The binder covered a surface of Roseomonas pseudoazurin made mostly of loops, with a methionine-rich hydrophobic patch in the middle and polar or charged side chains around the edge. Structures and mutation effects alike came from computational assessment of the interface, and none were measured in an experiment.

Target sequence: MRNSTRAIAGLLMAGAMLGGPALAAEHEVRMLDRGEAGMMVFEPSLLRIAPGDSLRFRASNPGHNAESIPAMAPEGAPLFKGRMNEEITVTFDRPGIYGIQCKPHYGMGMVGLVVVGEGEAARANLEQARAASHPTRARERFQRMFQGLGD

Starting 68-residue minibinder: NQQRQEEINEKVNEYELKLIEKFPEFLEQQEQQQGGRLSDKQLEKFTDAFLKEKKKLLKEYRKKLEQQ

Folding the sequences together gives this model.
């Protein structure tokens, strides 16, 4: 109890007192055969990250990849396409809404949504991203993710 | 050697992708046969069976390549 509280407070105080720049965060996304939302999922499937953050896609089960859905990306943002079974790390610099798929399991709804940044910048391509077409199970999962963003 | 293992891995991965790409087509056929969308339990059952068969086929294919 007391040791954990002091260690945490000390680390945070030391960081703030030194004034170092905030480091970009790396977020883990697992590619799974089975998760809380059902079969063939990214976990987490919806992420809110800061510009400059990265996602590391973990091949927790075989047979998956992570790649961009081009219709769901801010204009001019670089696209990515991991090989099947490849663990890639992708940095997201441009604010906006990004759709991600596991290409082999896209028809089963293996998709993710990444919101980069905050405010108007993060929502600049929201209408474009919402308008993309998907197979039924992917569309339903995206609909739930978009509802989770609110308006 | 390492180069040979990399070549075998590439062939096994290519075969795996072909197996995976056929599975959604199989699921659509099942939905057509029953006149409706598969339940979550049906989808889970078919997917578990496919994953088990895929693992078996990939193991057999790798063994065959290693014997060449």
């Amino acid at each position: 109890m007391r040791n954990s509280t002091r260690a945490i407070a000390g680390l945070l105080m030391a960081g703030a007192m030194l004034g170092g720049p905030a480091l970009a965060a790396e977020h883990e996304v697992r590619m799974l055969d089975r998760g809380e939302a059902g079969m063939m999922v990214f976990e987490p499937s919806l992420l809110r990250i800061a510009p400059g953050d990265s996602l590391r896609f973990r091949a927790s089960n075989p047979g998956h990849n992570a790649e961009s859905i081009p219709a769901m990306a801010p204009e001019g943002a670089p696209l990515f396409k991991g090989r099947m079974n490849e663990e890639i790390t992708v940095t997201f610099d441009r604010p906006g809404i990004y759709g991600i798929q596991c290409k082999p399991h896209y028809g089963m709804g293996m998709v993710g949504l990444v919101v980069v940044g905050e405010g108007e910048a993060a929502r600049a391509n929201l209408e474009q991203a919402r308008a993309a077409s998907h197979p039924t199970r992917a569309r339903e999962r995206f609909q739930r993710m978009f509802q989770g963003l609110g308006d | 050697n390492q180069q040979r293992q990399e070549e075998i891995n590439e062939k096994v991965n290519e075969y795996e992708l072909k197996l995976i790409e056929k599975f959604p087509e199989f699921l659509e056929q099942q939905e057509q046969q029953q006149g409706g969308r598969l339940s979550d339990k049906q989808l889970e059952k078919f997917t578990d069976a496919f994953l088990k068969e895929k693992k078996k086929l990939l193991k057999e294919y790798r063994k065959k390549l290693e014997q060449q």

In the starting model, the binder's first helix lay along target G63, M84, N85, P104, H105 and M108. Its second helix covered target D33, R34, M39 and M40, and the connecting loop approached target R137 and E140. Each variant was made from, and compared with, the best design up to that point, called the parent sequence. All mutations were in the binder.

## Variant 1: the second helix

E44->Q/L51->Y/K54->Y came out far behind in the prediction. In the parent, E44 had formed a salt bridge with target R34, L51 had rested against target D33 and M40, and K54 had only grazed target P62 and G63. The variant could not be placed reliably on the target. Removing a charge pair while adding bulky rings may have been too much, but no single mutation could be blamed.

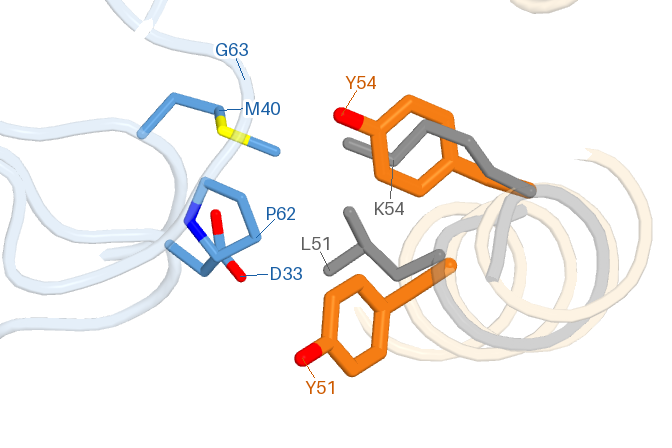
L51->Y and K54->Y overlaid on the parent's pose near target D33, M40, P62 and G63, with old side chains gray, new ones orange and target residues blue. Each close-up shows one of several predicted models, with close polar atoms joined by dashes; the text counts only contacts that most of the models share.

## Variant 2: both helices and the loop

I20->T/R37->K/L43->I was predicted to strengthen binding. On the first helix, T20 kept isoleucine's contact with target P104 and H105 but let go of G63. In the loop, K37 preserved the salt bridge to target E140 without sitting close to the like charge of R137. On the second helix, L43 had leaned on target R137, whereas I43 only brushed it, along with M39 and M108.

Elsewhere, binder E21 and P24 gained contact with target P104 and M108 respectively, while binder T47 lost M108. This comparison alone could not divide the credit, and all three mutations were carried forward in the new parent sequence.

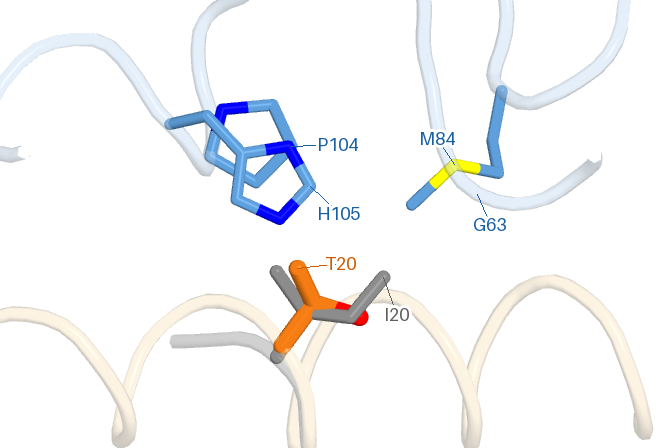
I20->T beside target G63, M84, P104 and H105.

## Variant 3: position 20

With T20->I, the modelled interaction got weaker. Isoleucine touched target P104 and H105 just as threonine had, but binder E16 lost its hydrogen bond to target N85, and binder E21 came away from P104. Both side chains are beta-branched, so the larger, wholly nonpolar isoleucine may have nudged the helix out of place. This reversion indicated that T20 had contributed to the earlier gain.

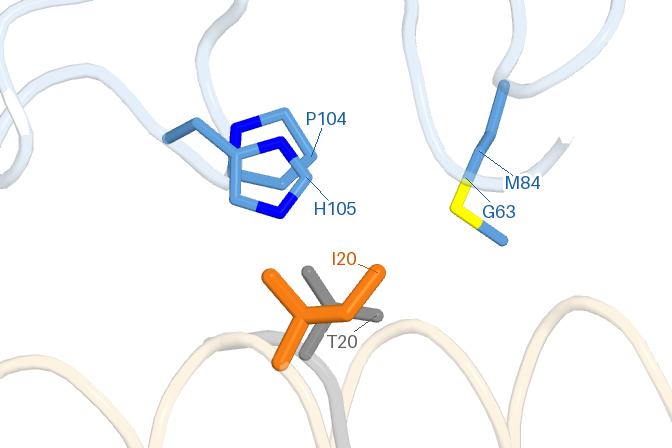
T20->I with target G63, M84, P104 and H105.

## Variant 4: position 44

E44->I was predicted to impair binding. Glutamate had lain against target R34 and M39 while pairing with the arginine's positive charge. Isoleucine kept only the M39 contact. A hydrophobic side chain could evidently serve the methionine, but the lost salt bridge probably accounted for the decline.

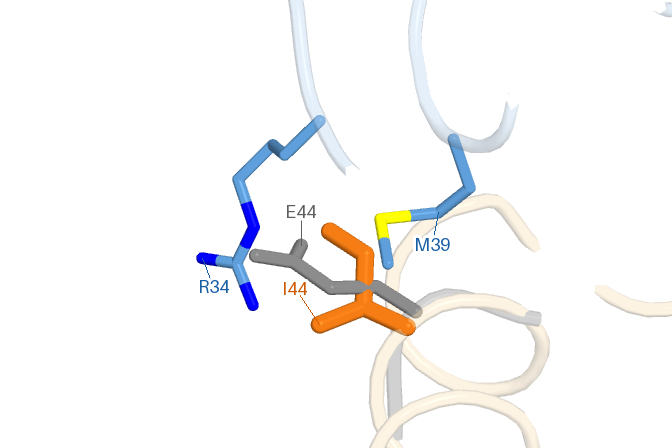
E44->I next to target R34 and M39.

## Variant 5: positions 20, 23 and 31

For T20->I/F23->I/E31->L, the prediction was much weaker binding, and no dependable bound arrangement emerged. The mutations replaced the threonine beside target P104 and H105, removed the aromatic ring touching target M108, and took away the charge that paired with target R137. T20->I had already been unfavorable alone, but the shares of the other two were unknown.

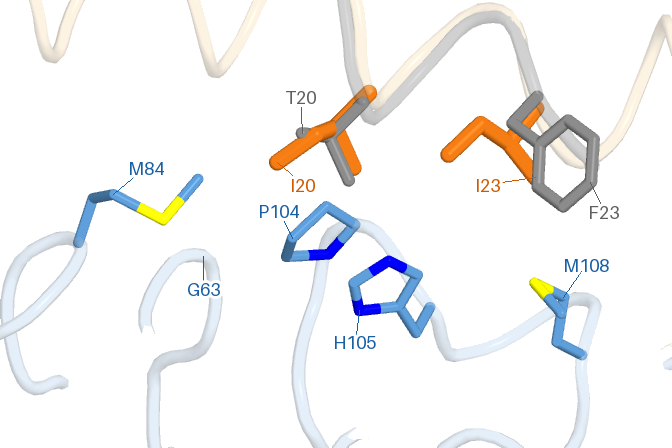
T20->I and F23->I overlaid on the parent's pose, with target G63, M84, P104, H105 and M108.

## Variant 6: positions 16, 20 and 31

E16->G/T20->S/E31->I fell far behind the parent in the prediction. Binder E16 had hydrogen-bonded to the backbone of target G63 and to N85, while lying against M84. Glycine offers no side chain for that job and also tends to destabilize helices. Serine trimmed a methyl group from position 20, and isoleucine could not form E31's salt bridge. The modelled placement was too uncertain to show which loss mattered.

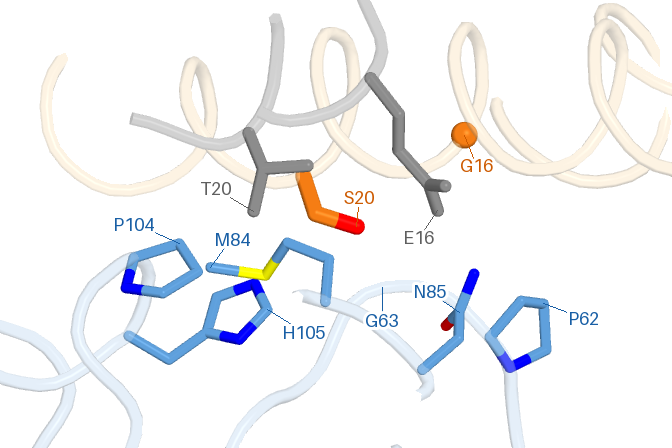
T20->S and E16->G among target P62, G63, M84, N85, P104 and H105.

## Variant 7: positions 16, 20 and 31

The combination E16->D/T20->I/E31->D was predicted to weaken binding sharply, and its position on the target was left unresolved. Both acidic residues kept their charge but became a carbon shorter, which might have put target G63, N85 and R137 out of reach. The unfavorable isoleucine at position 20 was also present, so length alone could not be held responsible.

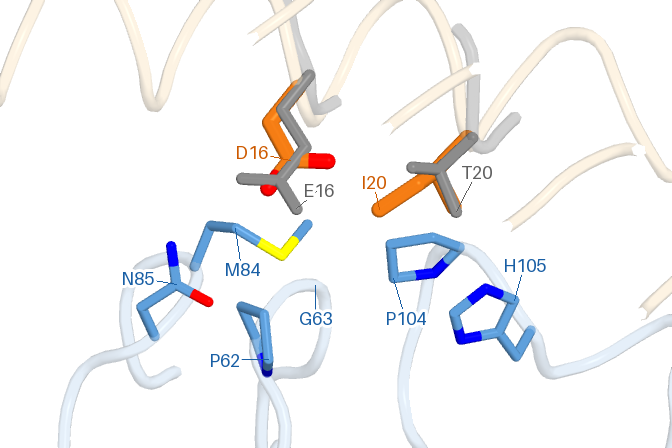
T20->I and E16->D with target P62, G63, M84, N85, P104 and H105.

## Variant 8: positions 16, 20 and 51

E16->Q/T20->D/L51->M made the modelled interaction much weaker. Position 16 lost its charge, position 20 gained one beside target P104 and H105, and a more flexible side chain replaced the leucine against target D33 and M40. Burying an aspartate near a proline ring could be costly, but without a trustworthy model of the complex, that remained a guess.

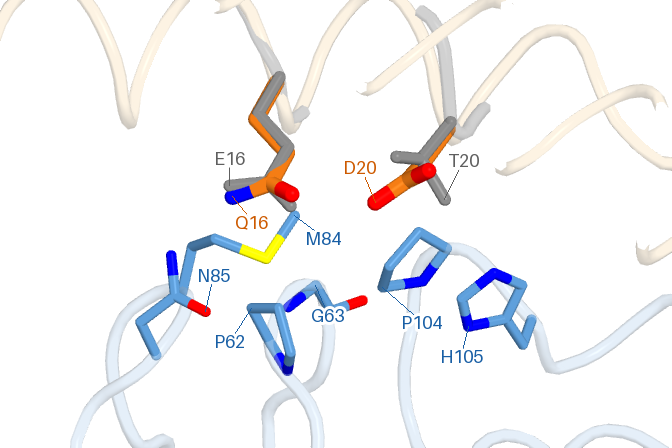
T20->D and E16->Q overlaid on the parent's pose near target P62, G63, M84, N85, P104 and H105.

## Variant 9: position 13

N13->W came out behind in the prediction. The asparagine, on the first helix, had hydrogen-bonded to target N85, whereas tryptophan lay against target R83 instead. The large ring found new surface to cover, but apparently that did not repay the loss of a well-matched polar partner.

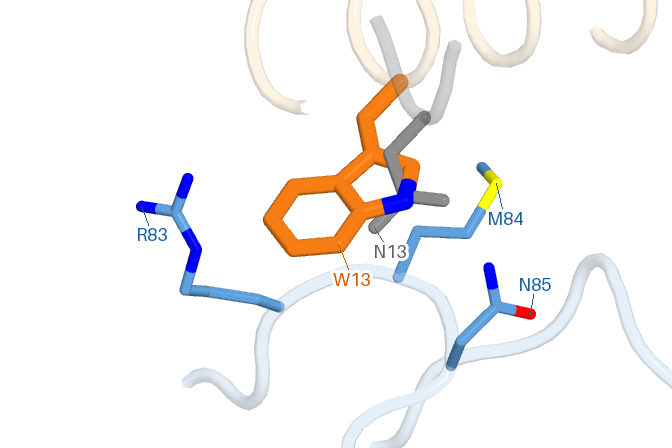
N13->W near target R83, M84 and N85.

## Variant 10: positions 16, 24 and 31

With E16->K/P24->Y/E31->M, predicted binding was heavily impaired. Lysine reversed the charge facing target G63 and N85, tyrosine put a large ring where proline had fitted against target G107 and M108, and methionine removed the charge pairing with target R137. Any of these could have hurt, and the prediction settled on no credible binding geometry that might separate them.

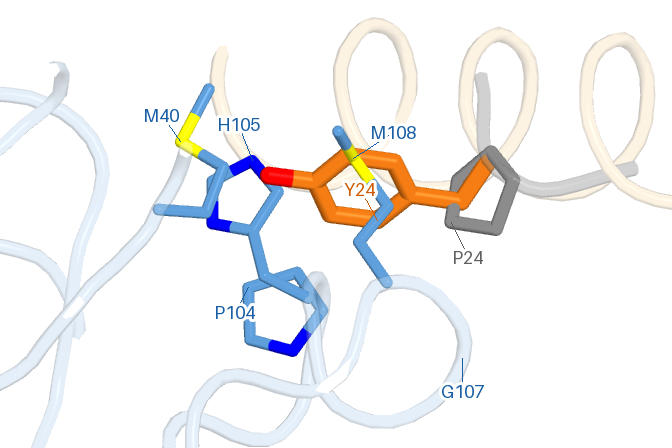
P24->Y overlaid on the parent's pose, with target M40, P104, H105, G107 and M108.

## Variant 11: position 16

E16->Q was predicted to weaken binding by a large margin. Glutamine still touched target M84, but the hydrogen bonds to the G63 backbone and N85 disappeared. Binder N13 also lost its bond to N85, and binder E21 left target P104. Since glutamine is nearly the same size as glutamate, the carboxylate itself seemed to matter, probably as a strong hydrogen-bond acceptor that held this stretch of helix in position.

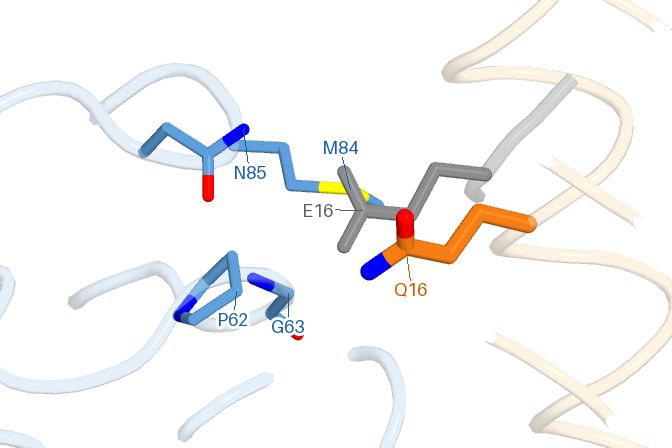
E16->Q beside target P62, G63, M84 and N85.

## Variant 12: position 16

After E16->H, the modelled interaction was far weaker. The ring rested against target G63 and M84 without reproducing glutamate's hydrogen bonds. The losses spread along the binder helix: N13 no longer bonded to target N85, L17 left target M84, and E21 left target P104. As with glutamine, filling the space with a polar group appeared to be insufficient.

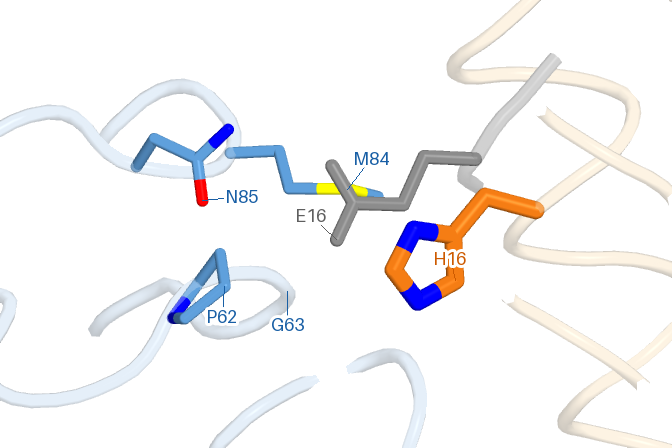
E16->H with target P62, G63, M84 and N85.

## Variant 13: position 51

L51->A was predicted to impair binding severely. Leucine had reached from the second helix to target D33 and M40, while alanine made no consistent contact. On the other helix, binder N13 and E16 lost their hydrogen bonds to target N85, and E16 also lost the G63 backbone. This suggested that the leucine's bulk helped seat the whole binder, including polar contacts made by other residues.

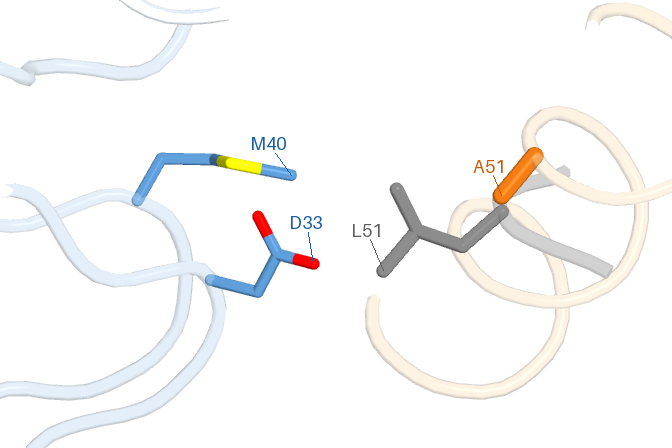
L51->A facing target D33 and M40.

## Variant 14: position 13

The prediction put N13->D behind the parent. Aspartate only skimmed target M84 and N85, and the hydrogen bond to N85 was gone. It has nearly asparagine's shape, but is charged and cannot donate a hydrogen bond. Together with the tryptophan result, this pointed to a preference for a small, neutral amide.

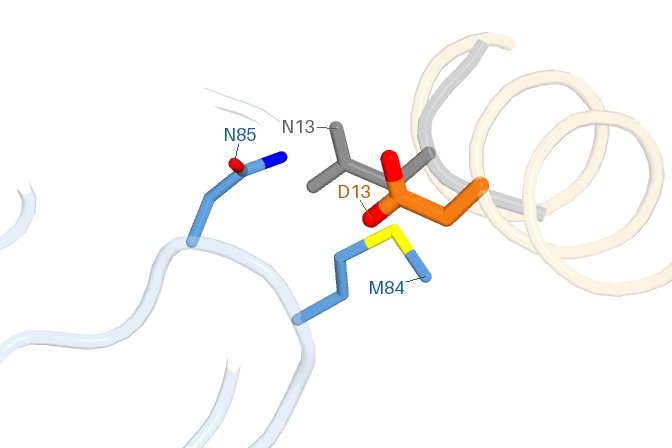
N13->D next to target M84 and N85.

## Variant 15: position 37

K37->R left predicted binding essentially unchanged. Arginine kept the loop's salt bridge to target E140 and again came close to the positive charge of target R137, at no evident cost. Either basic residue seemed adequate, so R37->K was probably not a major source of the gain in variant 2. Lysine stayed in the parent sequence.

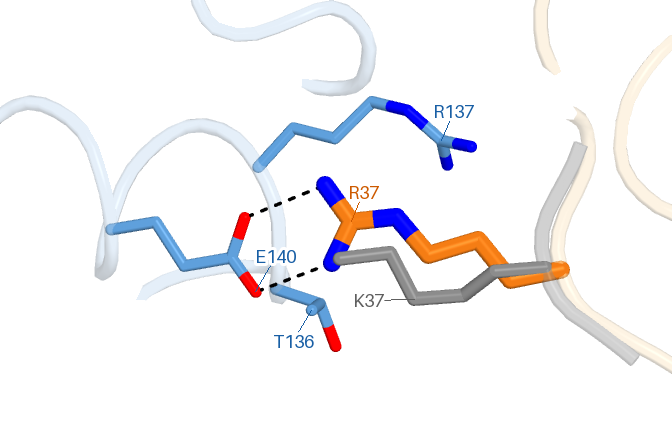
K37->R near target T136, R137 and E140.

## Variant 16: position 16

E16->D was predicted to weaken binding. The shorter side chain retained contact with target M84 but lost the hydrogen bonds to G63 and N85. Binder E21 and P24 came off target P104 and M108, while binder L27 gained a contact with target R137. The decline was smaller than with glutamine or histidine, perhaps because of the retained charge or that new contact. Even so, the site appeared to need glutamate's reach as well as its carboxylate.

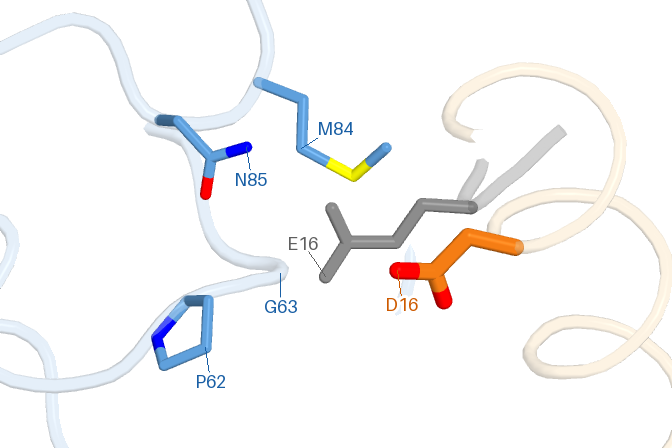
E16->D beside target P62, G63, M84 and N85.

## Variant 17: position 23

F23->H came out far ahead in the prediction. Phenylalanine, on the first helix, had touched only target M108. Histidine kept that contact, and also settled against target H105 and hydrogen-bonded to it. The likely advantage was that an imidazole offers a flat face for the methionine together with ring nitrogens for a polar partner. F23->H was carried forward into the parent sequence.

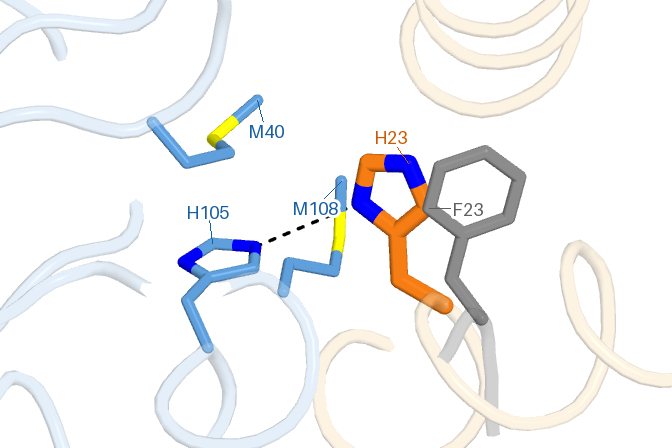
F23->H with target M40, H105 and M108.

## Variant 18: position 44

E44->Y made the modelled interaction much weaker, and the binder adopted a different pose. Tyrosine touched target M39 and R137, giving up glutamate's contact and salt bridge with R34. Like isoleucine earlier, it could meet the methionine but could not balance the arginine's charge. Its bulk may also have encouraged the shift.

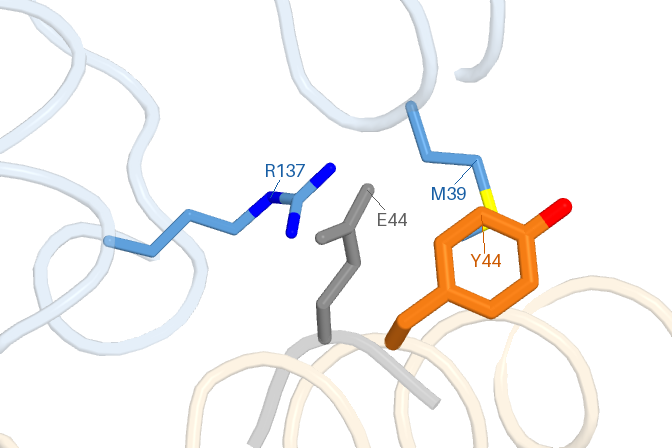
E44->Y near target M39 and R137, with the parent binder overlaid on the variant's pose.

## Variant 19: position 20

T20->I, now alongside H23, was predicted to weaken binding greatly. Isoleucine kept threonine's contacts with target M84, P104 and H105 and added G63, yet binder E21 lost target P104 and binder P24 lost target M108. As in variant 3, the larger side chain seemed to hold its neighbors away from the surface, so its extra contact did not amount to a better fit.

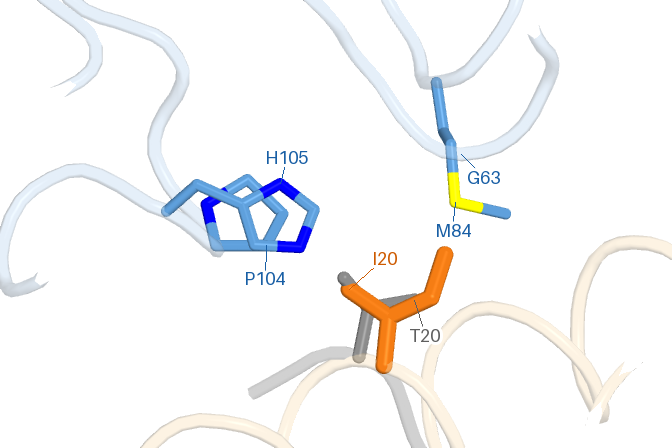
T20->I among target G63, M84, P104 and H105.

## The resulting design

The best design overall was variant 17, which carried I20->T/F23->H/R37->K/L43->I. It came out far ahead of the starting design in the prediction, with a confidently modelled interface.

Final sequence: NQQRQEEINEKVNEYELKLTEKHPEFLEQQEQQQGGKLSDKQIEKFTDAFLKEKKKLLKEYRKKLEQQ

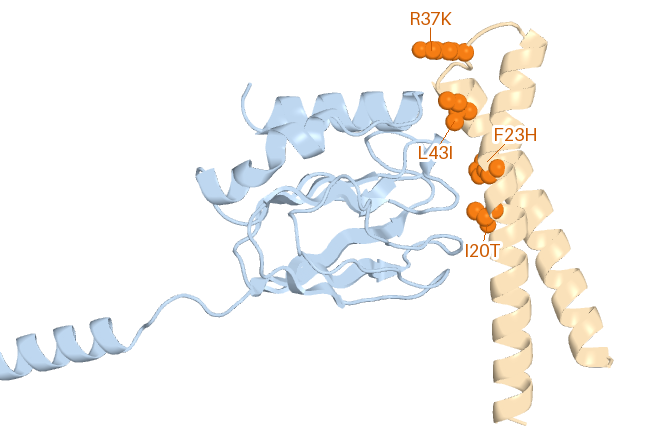
The whole final complex, with the target pale blue, the binder pale orange and the side chains that differ from the start shown as orange spheres.

On the binder's first helix, the predictions favored precise polar matches around the target's hydrophobic patch. They preferred asparagine at 13 for target N85, glutamate at 16 for the target G63 backbone and N85, a compact threonine at 20 against target M84, P104 and H105, and histidine at 23 to bond with target H105 while covering M108. Binder L17, E21, P24 and L27 supplied the surrounding contact with target M84, P104 and M108, though none was tested alone.

On the second helix, the predictions favored glutamate at 44 for target R34 and leucine's bulk at 51 against target D33 and M40. Binder D48 also paired with R34, and binder I43 and T47 covered target M39, but their individual contributions were not established. In the loop, lysine or arginine at 37 served target E140 about equally well.

The changes to avoid, according to the predictions, were shortening or neutralizing binder E16, replacing N13 with an acid or a large ring, putting isoleucine at 20, trading E44 for an uncharged, bulky side chain, and cutting L51 back to alanine. Despite this surface's many methionines, the modelled interface rewarded well-placed hydrogen bonds, charge pairs and a close fit more than added hydrophobic bulk.